# Designing a minibinder for a Mut7-C RNase domain protein

We start with a helical minibinder of 64 residues. How it sits on its target is uncertain, because it has no reliable modelled placement. The target is a Mut7-C RNase domain-containing protein from Ferrimonas balearica.

Target sequence: MNAANPRFLTDAMLIRLARWLRALGYDTLDCPGANDAQLVARANDQQRWLLTRDRALLSELRPATALYIVSQQPLEQLGQVLSHFQLTPTHIPFSRCMLCNRPLVLLSPDVSLPTYASHRTNELCKRCPACNRVYWFGAHANRMTQTLNRAGLLPPG

Starting binder: MIENFNKTEKEAFKLFKELYKEFGIEDFAEARLAMLFETDIDDKDIKKVLKEAFGSDLKELVKQ

Predicted starting complex, target first:
Amino acid sequence: MNAANPRFLTDAMLIRLARWLRALGYDTLDCPGANDAQLVARANDQQRWLLTRDRALLSELRPATALYIVSQQPLEQLGQVLSHFQLTPTHIPFSRCMLCNRPLVLLSPDVSLPTYASHRTNELCKRCPACNRVYWFGAHANRMTQTLNRAGLLPPG
Amino acid sequence: MIENFNKTEKEAFKLFKELYKEFGIEDFAEARLAMLFETDIDDKDIKKVLKEAFGSDLKELVKQ
């Protein structure tokens, strides 16, 4: 299976895995409220790898491409996905909204920032066009990077 | 009040105290993103936890 540019669909049990995958720049959808058949149909229709902890879904509905996720721990889940698809992220790119999966857009210097981001420079800020959340490289990005480093999920560095 | 938090909200509040103490994070949005990655809290419930955290004396909370 060619994994050079995988796209994912996660079930409802994998919310935190989806957020980590999006933070690393990987296209990862979820389907809140979908039953198993709808989830499989969406994964097949969009040619996405279905990530799930539900073995019965896999054996009974047989999605075209899927990966059973073994661990209950989000960083172990992320490690499994990165290893399986031979993905080697080097940093957090701020390319996708962690919550909505939408590609982020760069804020122009003239755009006013929401109150919670008012002390950030505009040239480093990006915004989700769907939920309007603003992202920037700050202390939380450093913490996320250190978390991935401690888990061995970033290359030596 | 903190004693009225459910288990997930208490976990998020504990994380916030750790972030403040260990990393000096006084920033509302920095804390919000960390909570979303480190706990099972929903984004809609984070406001409750942060309102309690910022409505208290942060330096006193960390010392206790």
């Amino acid at each position: 299976m060619n994994a050079a540019n995988p796209r994912f669909l996660t079930d409802a049990m994998l919310i935190r895995l989806a957020r980590w995958l999006r933070a690393l720049g990987y296209d990862t959808l979820d389907c809140p409220g979908a039953n198993d058949a709808q989830l499989v149909a969406r994964a097949n229709d969009q040619q996405r790898w279905l990530l799930t902890r539900d073995r019965a879904l896999l054996s009974e509905l047989r999605p075209a491409t899927a990966l059973y996720i073994v661990s209950q721990q989000p960083l172990e889940q992320l490690g499994q996905v990165l290893s399986h698809f031979q993905l080697t992220p080097t940093h957090i790119p701020f390319s996708r909204c962690m919550l909505c999966n939408r590609p982020l857009v760069l804020l122009s210097p003239d755009v006013s920032l929401p109150t919670y981001a008012s002390h950030r420079t505009n040239e480093l800020c990006k915004r989700c066009p769907a939920c309007n959340r603003v992202y920037w490289f700050g202390a939380h990005a450093n913490r996320m990077t250190q978390t991935l480093n401690r888990a061995g999920l970033l290359p030596p560095g | 009040m903190i004693e009225n938090f459910n288990k997930t909200e208490k976990e998020a509040f504990k994380l916030f105290k750790e972030l403040y103490k260990e990393f000096g994070i006084e920033d509302f949005a920095e804390a919000r993103l960390a909570m979303l990655f480190e706990t099972d809290i929903d984004d809609k419930d984070i406001k409750k936890v942060l309102k309690e955290a910022f409505g208290s004396d942060l330096k006193e909370l960390v010392k206790q």

Every structure and binding effect we discuss comes from computer prediction, with no laboratory measurement behind it. Replacements are always in the binder, and we compare each design with the baseline, the best design so far.

## 1. Positions 15, 23 and 30

We begin with L to W at position 15, F to R at position 23 and E to Q at position 30. Predicted binding is reduced. The first two lie in helix 1 and the third in helix 2, but neither binder docks convincingly, so contacts cannot tell us why.

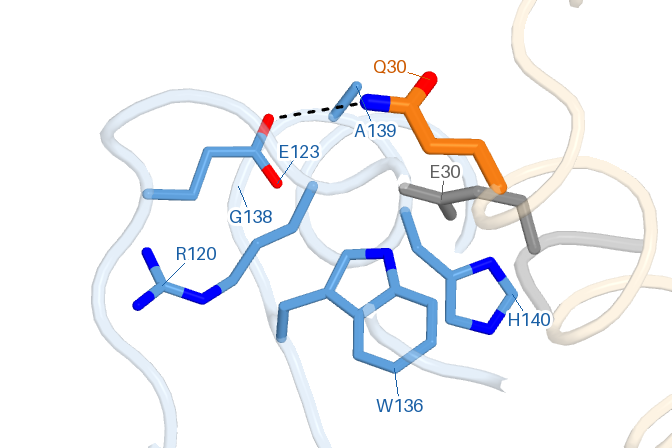
E to Q at position 30 near target A139 and H140, with the old side chain gray, the new one orange and target residues blue. Each close-up shows one of several predicted models, with close polar atoms joined by dashes; the text goes by what most predictions agree on, which may be fewer bonds.

## 2. Position 15

Next comes L to N at position 15, which is predicted to impair binding. Asparagine generally suits a helix less well than leucine, though without a dependable pose the cause stays open.

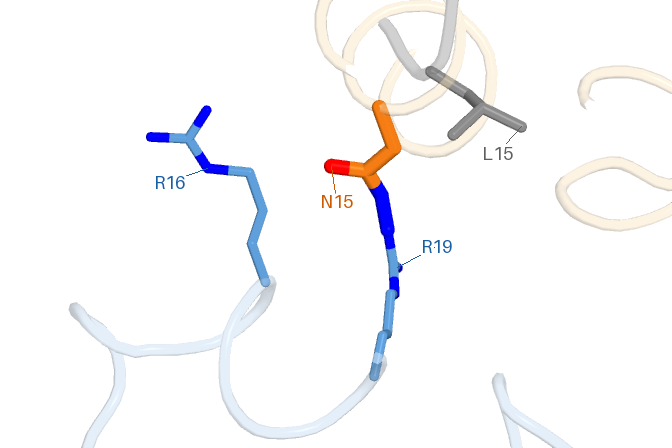
L to N at position 15 with target R16 and R19, the old binder overlaid on the new pose.

## 3. Position 27

With D to F at position 27, predicted affinity decreases. A loop acid becomes an aromatic ring, and the placement remains too uncertain to interpret.

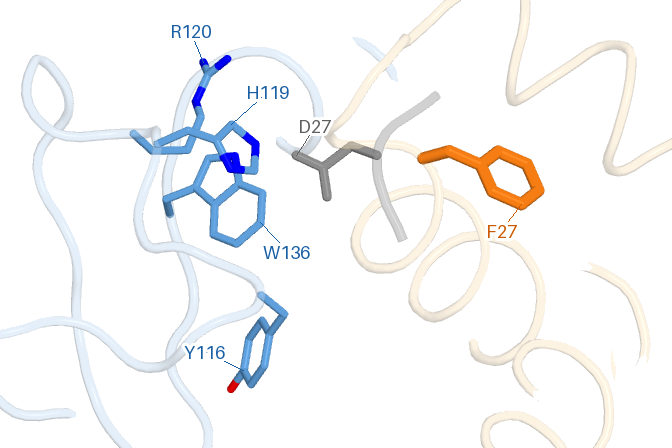
D to F at position 27 beside target Y116, H119, R120 and W136.

## 4. Positions 30, 33 and 38

Now we combine E to M at position 30, L to Y at position 33 and E to Y at position 38. The result is a predicted loss. Helix 2 gives up two acids and gains bulk without finding a credible site.

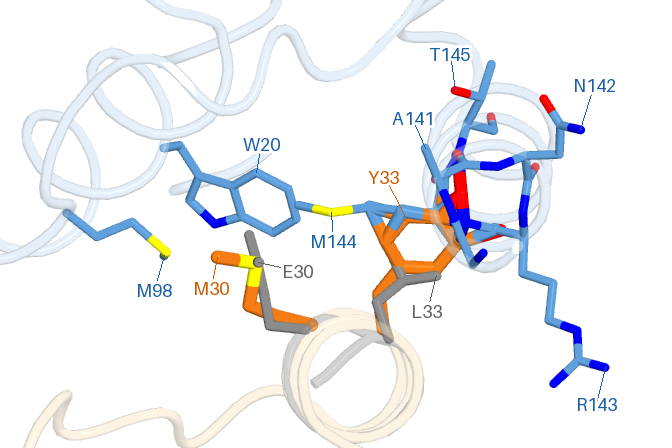
E to M at position 30 and L to Y at position 33, overlaid near target W20, M98, H140 and M144.

## 5. Position 30

E to R at position 30 is predicted to destabilize the complex. It reverses a charge on helix 2, but again we have no trustworthy contacts to read. The starting design remains the baseline.

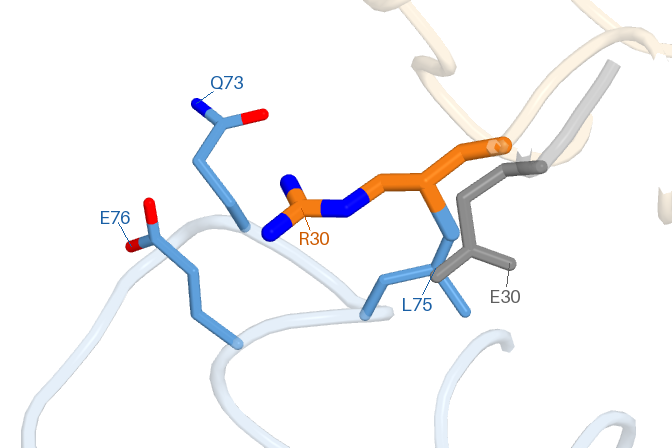
E to R at position 30, overlaid near target Q73, L75 and E76.

## 6. Position 37

We try F to L at position 37, in helix 2, and predicted binding is improved. A defined pose emerges. Binder L37 nestles against target R19, W20, M98 and M144, with a backbone hydrogen bond to target R16. Leucine presumably fits this largely hydrophobic patch better than a broad, rigid ring. This becomes the baseline.

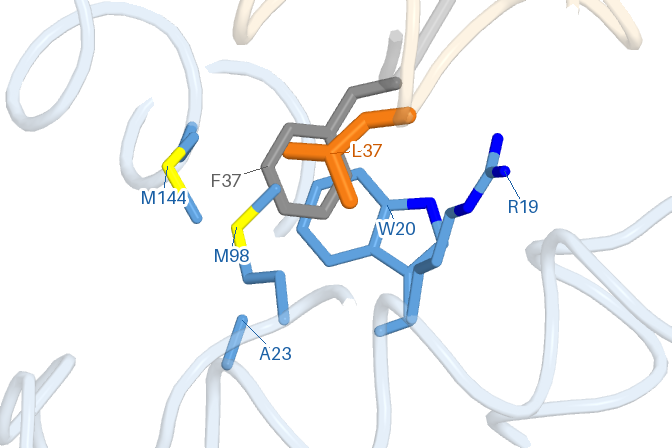
F to L at position 37 among target R19, W20, M98 and M144.

## 7. Position 47

After K to E at position 47, predicted binding is essentially unchanged. Neither side chain makes a lasting contact from helix 3 to the target, so the charge probably matters little in this pose. The baseline keeps lysine.

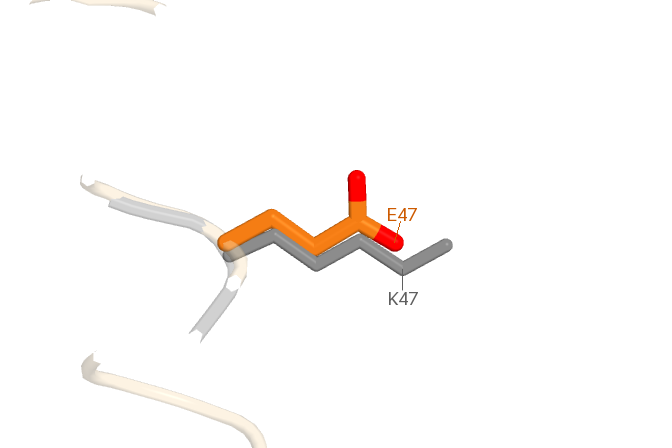
K to E at position 47, with no target residue close enough to draw.

## 8. Position 37

L to E at position 37 brings a large predicted loss. The defined pose disappears, along with leucine's packing. Despite the target arginines nearby, burying a carboxylate against target W20, M98 and M144 is probably too costly. Leucine stays.

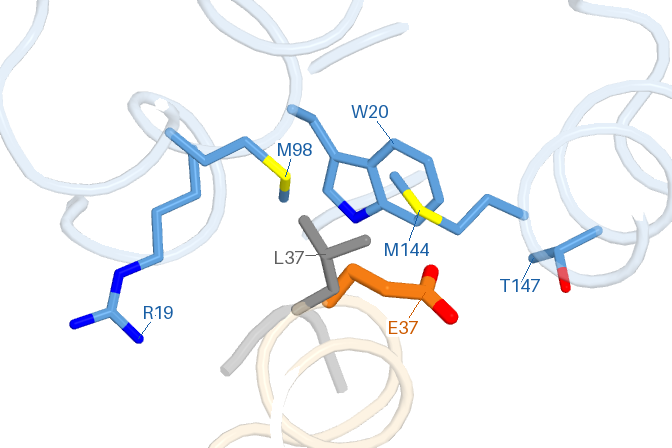
L to E at position 37 beside target R19, W20, M98 and M144.

## 9. Positions 29, 33 and 47

This design has A to I at position 29, L to I at position 33 and K to E at position 47. Predicted affinity increases. In helix 2, binder A29 touches target Y116 and W136, while the larger I29 also reaches V134 and Y135. Position 33 keeps target Y135 and exchanges H140 for F94 and M98. Binder E47 still has no consistent partner.

Fuller hydrophobic packing is a plausible explanation, though we cannot credit either isoleucine alone. All three replacements carry forward.

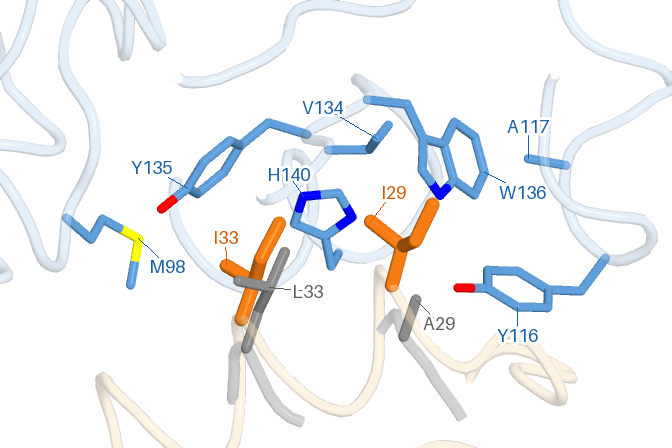
A to I at position 29 and L to I at position 33 against target M98, Y116, V134, Y135 and W136.

## 10. Position 39

With T to S at position 39, we see a large predicted gain. In the loop after helix 2, threonine only grazes target R16, whereas S39 makes a backbone hydrogen bond to target R19. Binder D27 gains a hydrogen bond to target H119, and binder I25 and E30 meet target R143. Meanwhile, binder D40 loses its salt bridge to target R16, and binder E30 its hydrogen bond to target A139.

Removing one methyl group may let the loop settle and the whole interface adjust. This is our new baseline.

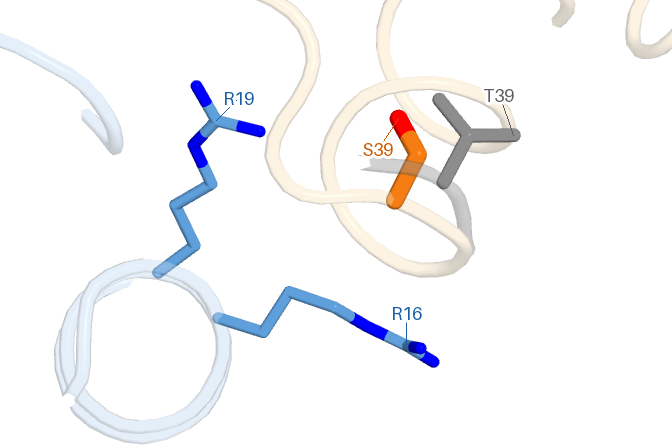
T to S at position 39 near target R16 and R19.

## 11. Positions 23, 28, 38 and 61

Here we make F to E at position 23, F to Y at position 28, E to D at position 38 and L to V at position 61. Together they are predicted to stabilize the complex.

Binder F23 only rests against target R143, whereas E23 forms a salt bridge with it. Binder D38 also pairs with R143, keeping its backbone hydrogen bond to target R16. Either ring at position 28 lies against target Y116, and position 61, in helix 4, stays off the interface. Charge pairing may drive the gain, but no replacement is isolated. We keep all four.

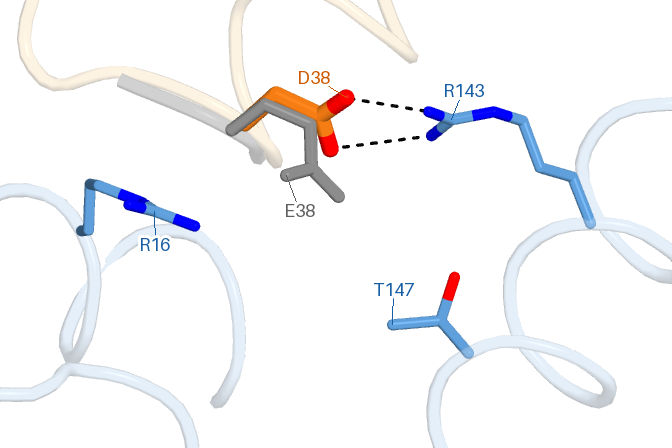
E to D at position 38 with target R16, R143 and T147.

## 12. Positions 23, 29, 39 and 47

We now take E to F at position 23, I to D at position 29, S to T at position 39 and E to K at position 47. Predicted affinity decreases sharply, and no reliable pose remains.

In the baseline, binder E47 by now forms a salt bridge with target R133, which lysine would be expected to repel. The design also removes an acid from target R143, undoes the serine replacement and puts charge where binder I29 meets aromatic rings. Any of these could contribute, and none is kept.

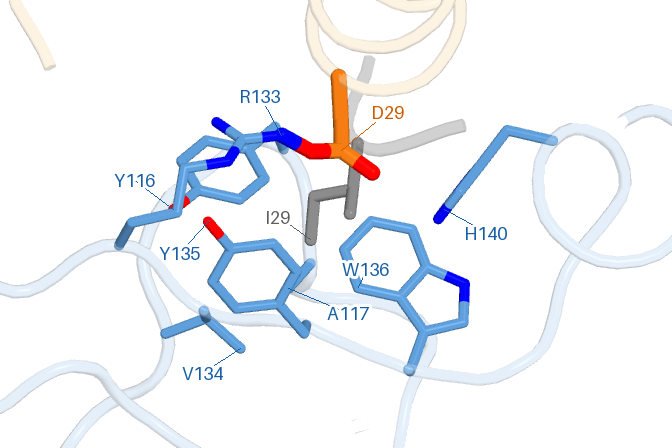
I to D at position 29 near target Y116, V134, Y135 and W136.

## 13. Positions 32, 33, 34 and 37

Take R to A at position 32, I to M at position 33, A to N at position 34 and L to I at position 37. Predicted binding is greatly reduced, and the placement becomes uncertain.

All four are contact positions on helix 2. In the baseline, binder R32 hydrogen bonds to the backbone of target V134, A34 touches target R143, and I33 and L37 flank target M98. Side-chain shape may matter as much as hydrophobicity, but we cannot separate the effects. The baseline stands.

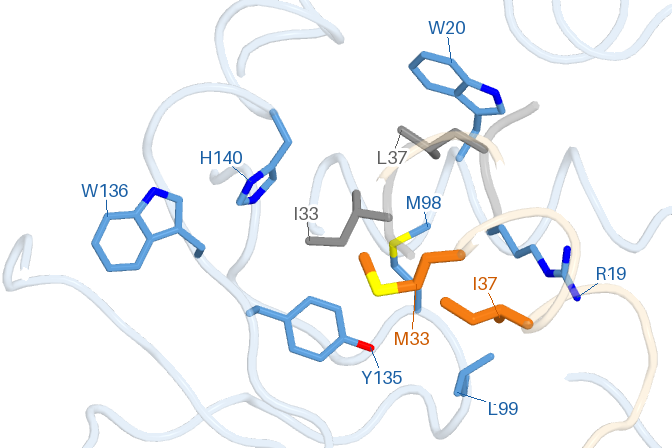
I to M at position 33 and L to I at position 37, overlaid on the baseline pose near target W20, M98 and Y135.

## 14. Position 32

R to K at position 32, on its own, is predicted to impair binding severely. Arginine lies against target R133, despite their like charges, and bonds to the backbone of target V134. Lysine contacts target H140 instead, and the pose shifts. Binder I29 loses target Y116 and V134, and binder D27 loses a salt bridge to target R120.

Since the charge is preserved, arginine's reach and flat, hydrogen-bonding tip probably hold the binder in register. We retain it.

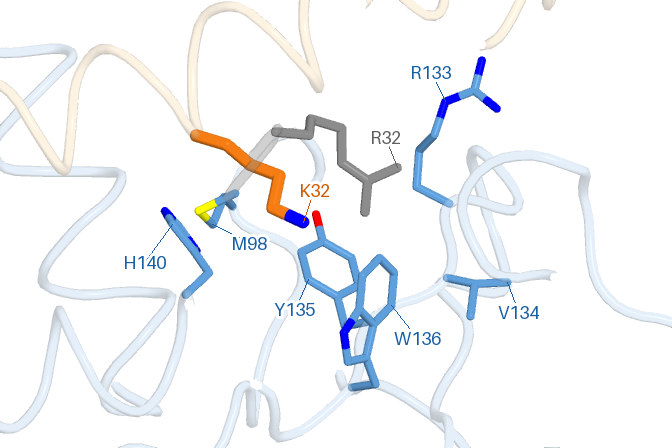
R to K at position 32 near target R133, V134 and H140.

## 15. Positions 29, 32 and 43

Combining I to F at position 29, R to M at position 32 and D to E at position 43 gives a large predicted loss. The binder no longer docks reliably. Methionine cannot reproduce arginine's side-chain hydrogen bonding, which may be enough to explain this. Phenylalanine might also crowd target Y116 and W136, and a longer acid might disturb the pairing with target R133. We discard all three.

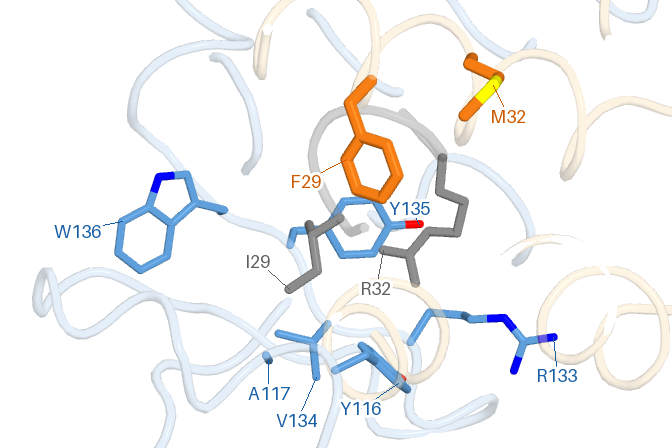
I to F at position 29 and R to M at position 32, overlaid on the baseline pose near target Y116, R133 and W136.

## 16. Positions 28, 37 and 38

Next are Y to E at position 28, L to Y at position 37 and D to N at position 38. These are predicted to destabilize the complex greatly, leaving no clear pose. We remove the ring beside target Y116 and neutralize a partner of target R143. Tyrosine at position 37 may also fit poorly, as phenylalanine seems to. The causes are entangled, and the baseline holds.

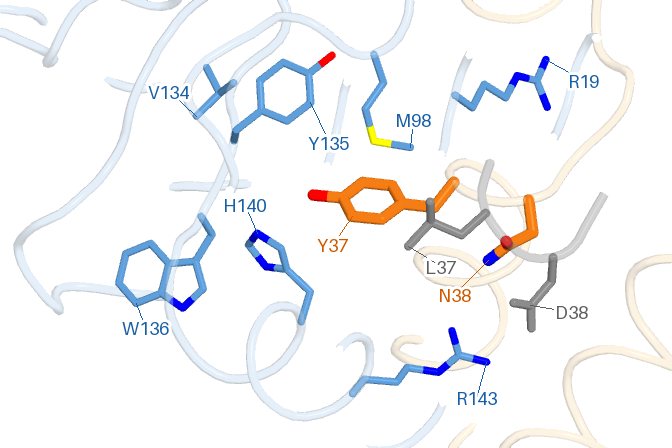
L to Y at position 37 and D to N at position 38, overlaid on the baseline pose near target R19, M98 and R143.

## 17. Position 43

With D to A at position 43, predicted affinity decreases steeply. From helix 3, binder D43 touches target L99 and forms a salt bridge with target R133. Alanine keeps neither contact, and the binder adopts a different pose. This suggests that the acid anchors that edge of the interface, so it stays.

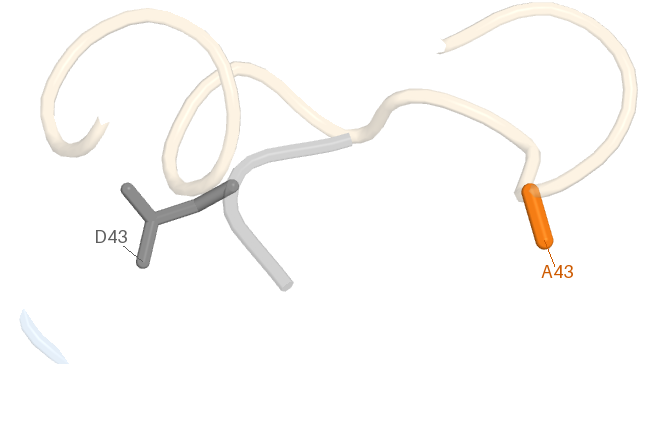
D to A at position 43, the old binder overlaid on the new pose, with no target residue close enough to draw.

## What this target wants

Design 11 is the best overall, with a confidently modelled interface and predicted binding greatly improved over the start.

Final binder: MIENFNKTEKEAFKLFKELYKEEGIEDYIEARIAMLLDSDIDDKDIEKVLKEAFGSDLKEVVKQ

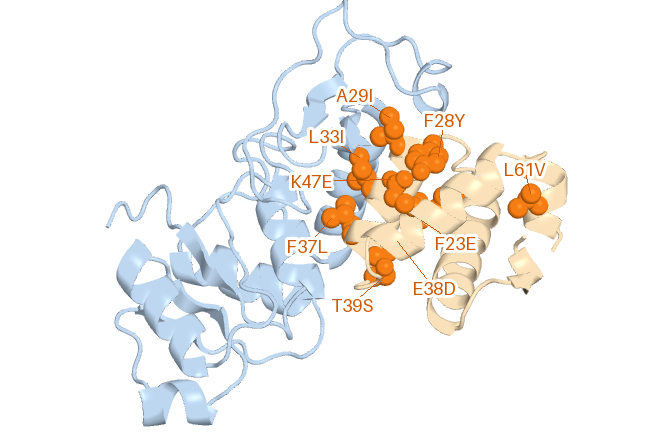
The final complex, with the target pale blue, the binder pale orange and side chains that differ from the start as orange spheres.

The predictions favor a hydrophobic face on helix 2. Leucine at binder position 37 sits against target W20, M98 and M144. Binder I29 and I33, supported only as part of a group, cover target Y116, Y135, W136 and M98, with binder Y28 and L36 alongside.

Around that face, the models favor acids facing the target's arginines: binder D43 and E47 at R133, E23 and D38 at R143, and D27 at R120. Of these, D43 has the clearest individual support. They also favor arginine at position 32, bonding to the target backbone, and a small serine at position 39, near target R19.

On these predictions, we should avoid an acid or an aromatic ring at position 37, threonine at 39, lysine at 32 and alanine at 43. Even a replacement that preserves charge or polarity can change how the whole binder is predicted to sit.